# Design review: a nanobody against a bacterial polymer-forming cytoskeletal protein

The target was a bacterial polymer-forming cytoskeletal protein, or possibly one domain of it. The modelled site ran across a series of strands and onto neighbouring loops and the C-terminal tail.

Target sequence: MQHGAHIGPSVVVKGDVSAREPITIAGRVEGTIDVSGQIVTIESGSQVHADITAAGIVVGGTIKGTLVAEDRIELRGSAEIDGDLTAPRVAVADGAILRGRVDIAGSRKADLARAS

Starting nanobody (VHH, 120 residues): QVQLQESGGGLVQPGGSLRLSCTASESIRRLIYMGWYRQISGKERELVARIMGLSTAADYSDSVKGRFTITRDNTKNTVYLQMNSLKRGDTAVYYCNAIIAYSGGRQDIWGQGTQVTVSS

A model of the two together, with the target as the first chain:
């Protein structure tokens, strides 16, 4: 039933995490996370000091770094982020804390919604 | 380090078309955007078009919407800017740009620029 990799709550990674499958992070990561074409899930209680690139990023834990998602970033109510987000779509649940910029990619081509 | 090489600039009549190319010297890791800025004489450099890393999501300035199209060929580390219905006001130096993520921040990489002149 479970598909993908899992970094458990007691795991500490210092370095680069790279995968081509979904990954769930419940522990601590310092460095970079690159999961091309797949979803990275940052669980509640995790602490991530890393730049993250993925197709989708779901945040329930604590992040310091830059998040870049090809499709979507979703911040759950438990999320705490210090850094910048770039994605075509960003969803923010009530309770999420974000300190940084949100850059919605492709928003400048949306003529019908906003000019400029 | 990654270097950006532009080509395709030149002289064109109003209403004409040009296609700019920008090739990175190697694959760019943690790419956020790749695209084009321009500097019209006497003005500050401004965004023309940019495309998100491995996505089709693109931003255009209002002045070029509907006339310019940015595309990317990931296999060649290259972005293209198709410029149609060119106007005299499009005369500028066009710079290729890549923005990459690192250490919780962003870094710009710039090409040397290519001149586009729209004149009869």
């Amino acid at each position: 039933m479970q598909h993908g990799a899992h970094i458990g709550p007691s795991v500490v990674v210092k370095g680069d995490v790279s995968a081509r499958e979904p990954i769930t992070i419940a522990g601590r990561v310092e460095g970079t996370i690159d999961v091309s074409g797949q979803i990275v899930t940052i669980e509640s209680g995790s602490q991530v000091h890393a730049d993250i690139t993925a197709a989708g990023i779901v945040v329930g834990g604590t992040i310091k770094g830059t998040l870049v998602a090809e499709d979507r970033i979703e911040l759950r109510g438990s999320a705490e982020i210090d850094g910048d987000l770039t994605a075509p779509r960003v969803a923010v649940a009530d309770g999420a804390i974000l300190r940084g910029r949100v850059d919605i990619a492709g928003s400048r081509k949306a003529d019908l919604a906003r000019a400029s | 380090q990654v270097q950006l090489q532009e080509s395709g600039g030149g002289l064109v009549q109003p209403g004409g078309s040009l296609r700019l190319s920008c090739t990175a010297s190697e694959s760019i890791r943690r790419l956020i955007y790749m695209g084009w800025y321009r500097q019209i004489s006497g003005k500050e450099r401004e965004l023309v078009a940019r495309i998100m890393g491995l996505s089709t999501a693109a931003d255009y300035s209002d002045s070029v919407k509907g006339r310019f199209t940015i595309t990317r060929d990931n296999t060649k580390n290259t972005v293209y800017l198709q410029m149609n219905s060119l106007k005299r006001g499009d005369t500028a130096v066009y710079y290729c740009n890549a923005i990459i993520a690192y250490s919780g921040g962003r870094q710009d990489i710039w090409g040397q620029g290519t001149q586009v002149t729209v004149s009869s």

All structures were computed, and every statement about binding is a prediction from a modelled interface, not a measurement. Residues are numbered sequentially along each chain, not by an antibody scheme. Each candidate was made by mutating the parent, meaning the best nanobody up to that point.

## CDR2 and its partner loops

The first candidate combined arginine 50 to histidine in CDR2 with glycine 104 to alanine in CDR3. Arg50 had formed a salt bridge with target Asp103, and the Gly104 backbone had hydrogen-bonded to target Asp51. The complex was predicted to be far looser than with the parent. No reliable binding geometry emerged. Histidine, shorter and mostly neutral, would probably not sustain the salt bridge, but neither mutation was tested alone.

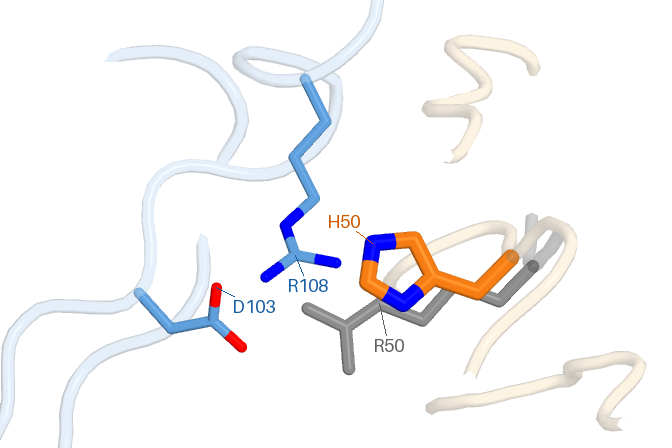
Arginine 50 to histidine is overlaid on the parent's pose, with the old side chain gray, the new one orange, and target Asp103 and Arg108 blue. The close-ups each come from a single predicted structure, whose polar contacts are dashed; the description keeps to bonds found in a majority of the models.

Arginine 30 to glycine in CDR1 came with alanine 57 to valine in CDR2. Arg30 had grazed target Thr32, Asp51 and Thr53, while Ala57 had rested against target Pro88 and Ala105. The pair was predicted to benefit binding, and this candidate became the parent. Val57 kept the Ala105 contact, and binder Leu54 lost its contact with target Glu70. Binder Arg29 gained hydrogen bonds to the target's Ser18, Thr32 and Val17 backbone. Removing a bulky neighbour may have let Arg29 settle there, although valine may also have contributed.

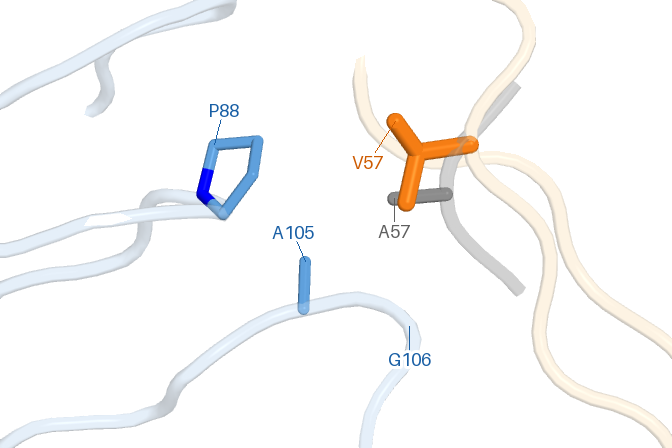
Alanine 57 to valine is shown with target Pro88, Ala105 and Gly106.

## CDR1, CDR3 and the strands

Arginine 29 to tyrosine replaced a CDR1 residue that, besides those hydrogen bonds, lay against target Asp16 and formed a salt bridge with target Asp34. The variant was predicted to bind far worse. It could not be placed with confidence, plausibly because tyrosine offers neither arginine's charge nor its spread of hydrogen-bond donors.

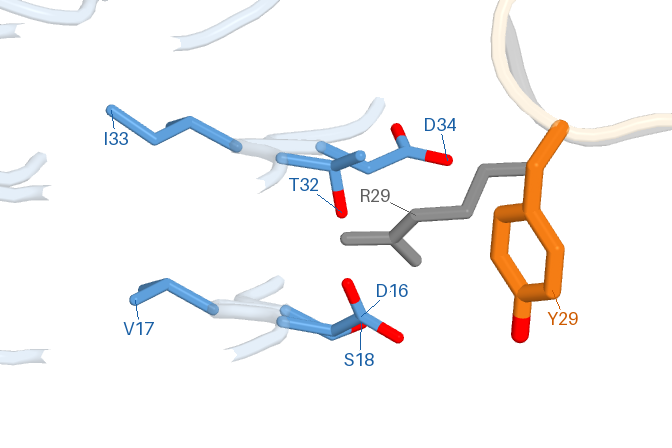
Arginine 29 to tyrosine is shown with target Asp16, Ser18, Thr32 and Asp34.

Arginine 29 to proline was paired with arginine 106 to tyrosine. Arg29 held the same polar network, and Arg106 in CDR3 had a hydrogen bond to target Thr86 and a salt bridge with target Asp103. The modelled complex was likely much looser than the parent's, and its arrangement was uncertain. Each mutation removed a positive charge facing an aspartate, so either could have been responsible.

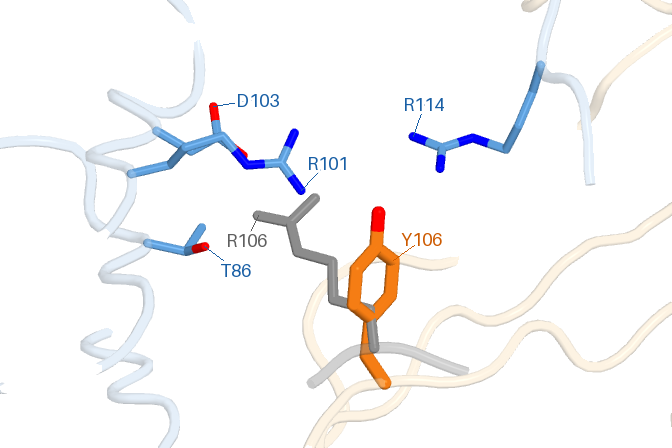
Arginine 106 to tyrosine is overlaid on the parent's pose near target Thr86, Arg101, Asp103 and Arg114.

The next candidate carried valine 57 to leucine and glycine 104 to tyrosine. Val57 had touched target Ala105, and the Gly104 backbone had bonded to target Asp51 and Thr66. Together they were predicted to be strongly detrimental. Leucine may have been too long for the spot beside Ala105, but with no dependable structure the two effects could not be separated.

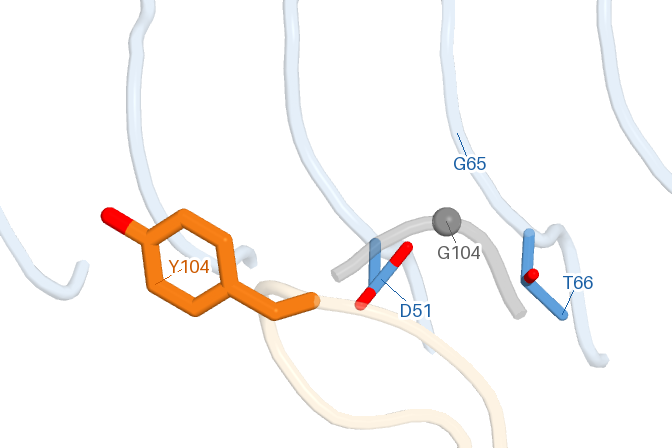
Glycine 104 to tyrosine is overlaid on the parent's pose near target Asp51, Gly65 and Thr66.

Tyrosine 33 to aspartate in CDR1 accompanied isoleucine 99 to leucine in CDR3. Tyr33 had lain across target Thr86, Asp103 and Ala105 and hydrogen-bonded to Asp103, whereas Ile99 had no consistent contact. This variant was expected to bind much worse, and it found no clear position on the target. Losing the ring and setting a negative charge beside Asp103 was a plausible cause, though not an isolated one.

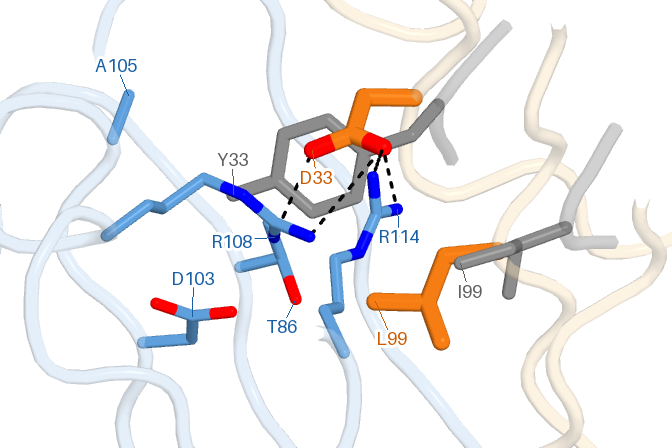
Tyrosine 33 to aspartate and isoleucine 99 to leucine are shown with target Thr86, Asp103, Ala105 and Arg114.

Glycine 30 to lysine added a long, charged side chain where glycine had only brushed target Thr53. The complex was predicted to be far looser, with no trustworthy geometry. Like the original arginine, lysine may have hindered the fit of neighbouring Arg29.

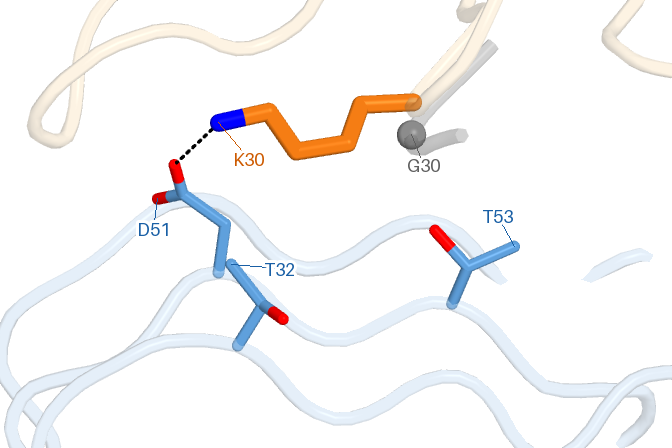
Glycine 30 to lysine is shown with target Thr32, Asp51 and Thr53.

Glycine 30 to threonine put a smaller, neutral side chain at the same spot by target Thr53. It was predicted to be highly detrimental, and the placement was again unresolved. This suggested that the loop relied on glycine's small size or backbone freedom.

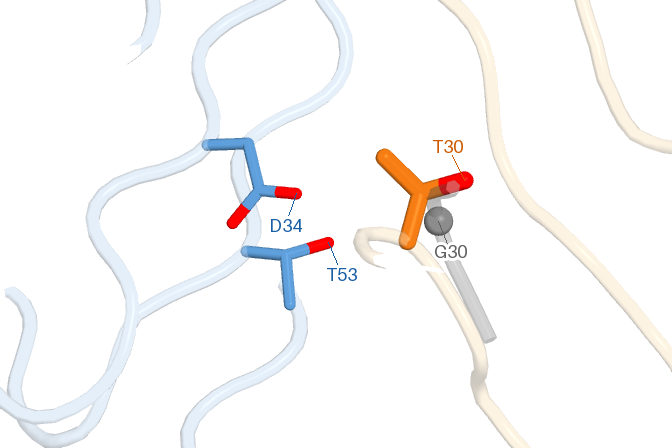
Glycine 30 to threonine is overlaid on the parent's pose near target Asp34 and Thr53.

Leucine 31 to arginine in CDR1 was combined with glycine 105 to threonine in CDR3. The old residues had lightly touched target Val68 and Thr66, respectively. The variant was computed to bind far worse and had no settled orientation. Such marginal contacts did not explain the loss.

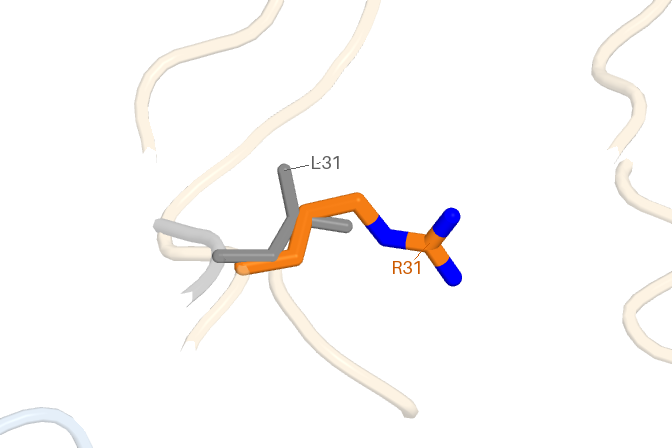
Leucine 31 to arginine is overlaid on the parent's pose, with no target residue close enough to draw.

Isoleucine 32 to aspartate came with tyrosine 33 to phenylalanine. Ile32 had packed against target Val68 and Thr86, next to the bond from Tyr33 to target Asp103. The predicted complex was much looser than the parent's and poorly defined. A charge against valine and a missing hydroxyl could each have been costly.

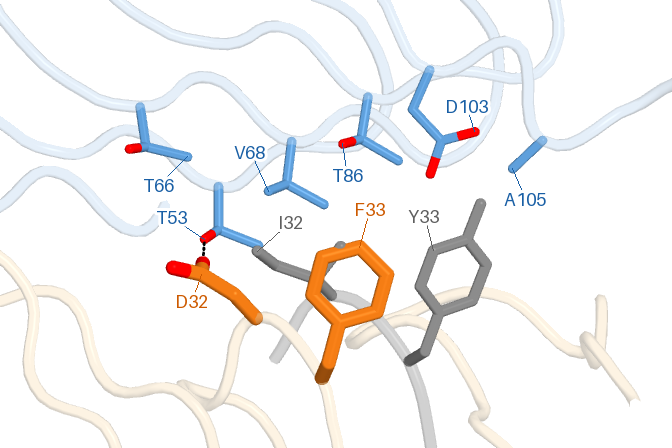
Isoleucine 32 to aspartate and tyrosine 33 to phenylalanine are shown with target Val68, Thr86 and Asp103.

Tyrosine 33 to phenylalanine alone kept the ring that had covered target Thr86, Asp103 and Ala105. The mutation was predicted to be severely detrimental, leaving no credible placement. Because only the hydroxyl was removed, its hydrogen bond to Asp103 was probably important. The result also left the separate effect of aspartate at position 32 unknown.

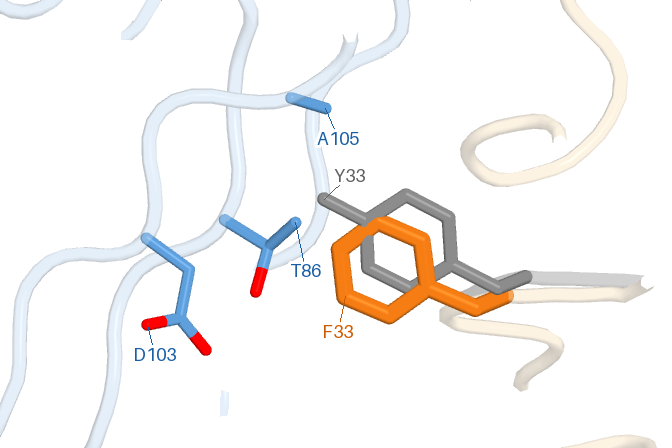
Tyrosine 33 to phenylalanine is shown with target Thr86, Asp103 and Ala105.

Tyrosine 102 to isoleucine changed a CDR3 residue that had scarcely reached target Asp51. The variant was predicted to bind much worse and could not be positioned reliably. The contacts offered no explanation, though the ring may have supported the loop's shape.

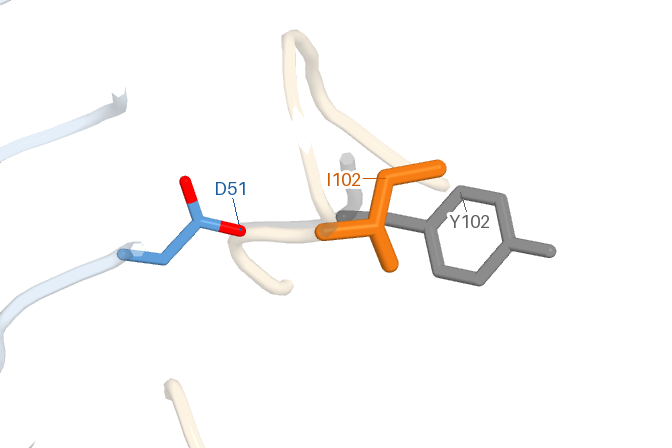
Tyrosine 102 to isoleucine is overlaid on the parent's pose near target Asp51.

## CDR2 and the patch around target Pro88

Methionine 52 to leucine altered a CDR2 residue that had contacted target Ala69, Glu70, Thr86, Ala87, Pro88 and Ala105. The complex was predicted to be tighter, and the mutation was carried forward. Leu52 kept only Glu70, Pro88 and Ala105, while binder Ser55 came to rest against Glu70. The less flexible leucine may have fitted this largely nonpolar patch at a lower cost in mobility.

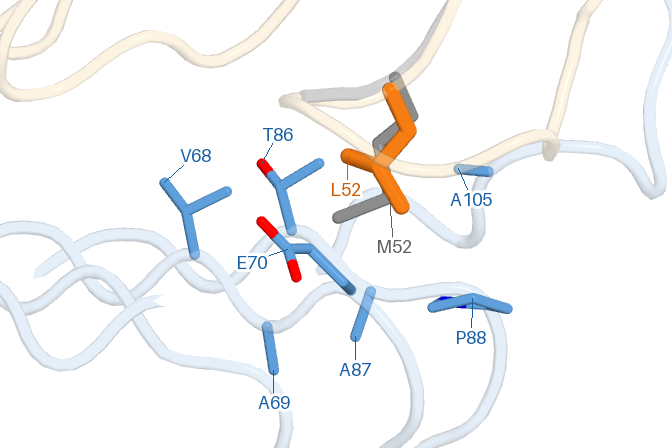
Methionine 52 to leucine is shown with target Ala69, Glu70, Pro88 and Ala105.

Leucine 52 to valine was paired with aspartate 108 to glutamine. Leu52 had the contacts just described, and Asp108 in CDR3 had a salt bridge with target Arg114. The pair was predicted to harm binding greatly. Val52 reached only target Ala105, Gln108 had no steady partner, and the backbone bonds from binder Ser103 to target Asp51 and from binder Gly104 to target Thr66 disappeared. Both the shorter reach and the lost charge may have mattered.

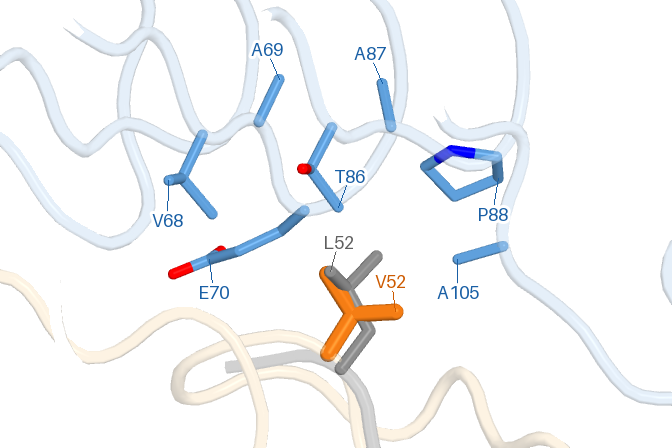
Leucine 52 to valine is shown with target Glu70, Pro88 and Ala105.

Valine 57 to alanine came with glycine 104 to leucine. Val57 by then sat against target Pro88 and Ala105, and the Gly104 backbone bonded to target Asp51 and Thr66. The variant was expected to bind far worse, and no convincing arrangement was found. Thinner packing at position 57 or a poor fit for leucine could have accounted for it.

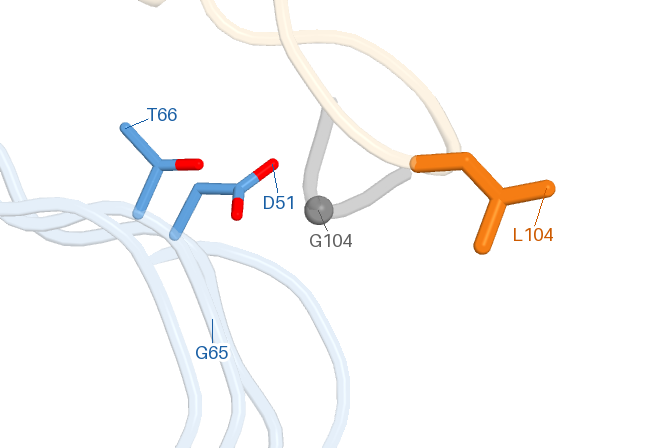
Glycine 104 to leucine is overlaid on the parent's pose near target Asp51, Gly65 and Thr66.

## CDR3 between the tail and the strands

Isoleucine 99 to glutamate changed a residue that now just reached target Arg114. The complex was predicted to be far looser, with its geometry in doubt. The slight contact did not explain this, but a new charge may have disturbed the base of CDR3.

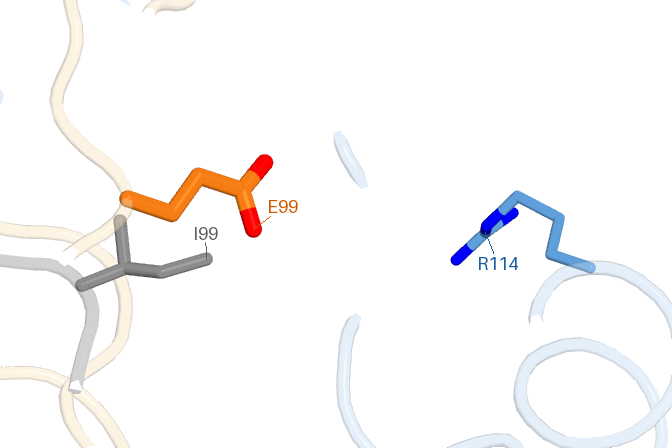
Isoleucine 99 to glutamate is shown with target Arg114.

Glycine 105 to serine added a small polar side chain where glycine had skimmed target Thr66. It was predicted to be beneficial and joined the parent. Ser105 made no lasting target contact, but binder Asp62, in the framework, gained a salt bridge with target Arg108. The benefit was probably indirect.

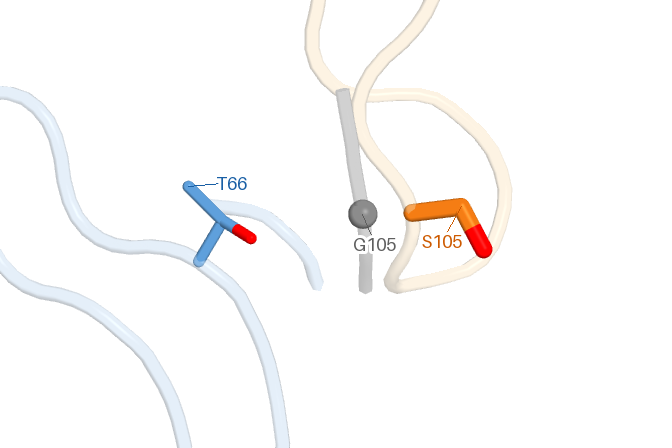
Glycine 105 to serine is shown with target Thr66.

Serine 103 to arginine was combined with glycine 104 to tyrosine. Both old residues had bonded to target Asp51 through their backbones. The variant was predicted to bind better, and both mutations were kept. Those bonds survived, and Tyr104 lay against target His49, Ala50 and Gly65, although binder Asp62 lost its bridge to target Arg108. The added packing may have helped, but neither mutation was isolated. The same tyrosine had fared poorly alongside Leu57 in an earlier parent, so its surroundings apparently mattered.

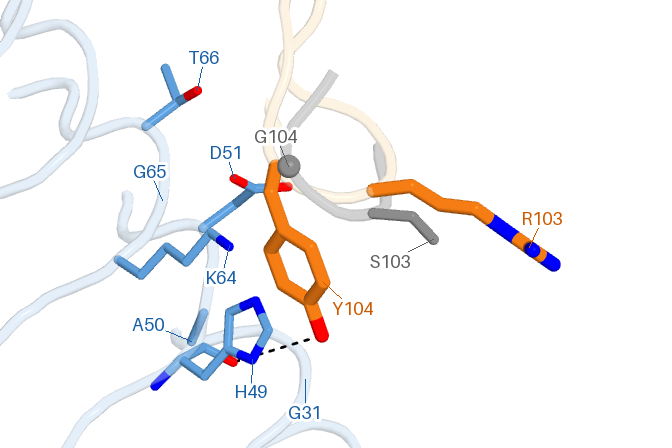
Serine 103 to arginine and glycine 104 to tyrosine are shown with target His49, Ala50, Asp51 and Gly65.

## The whole interface

That candidate was the best overall and was predicted to bind far better than the start, with a confidently modelled interface. Its new residues were Gly30, Leu52, Val57, Arg103, Tyr104 and Ser105.

Final nanobody: QVQLQESGGGLVQPGGSLRLSCTASESIRGLIYMGWYRQISGKERELVARILGLSTVADYSDSVKGRFTITRDNTKNTVYLQMNSLKRGDTAVYYCNAIIAYRYSRQDIWGQGTQVTVSS

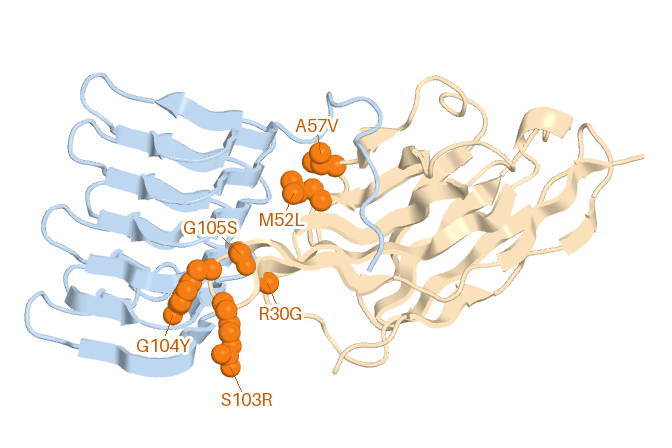
The final complex is shown with the target pale blue, the binder pale orange, and side chains that differ from the start as orange spheres.

The predictions favored a binder that met the target's aspartates with polar partners: Arg29 for target Asp34, the Tyr33 hydroxyl and Arg106 for target Asp103, and the backbone at positions 103 and 104 for target Asp51. Single mutations supported Arg29 and Tyr33 most directly. The best model also placed medium-sized hydrophobic side chains on nonpolar patches, with Ile32 on target Val68, and Leu52 and Val57 on target Pro88 and Ala105. Along the tail, binder Asp62 and Asp108 paired with target Lys109 and Arg114. Binder Arg50 was less clearly useful, having ended up near the like charge of target Arg108.

In the loops, the predictions preferred glycine at 30, isoleucine at 99, tyrosine at 102, serine at 105, and Arg103 together with Tyr104. They argued against adding a side chain at 30, putting an acid at 99, removing the polar groups at 29 or 33, or assuming that a residue with little target contact was free to change.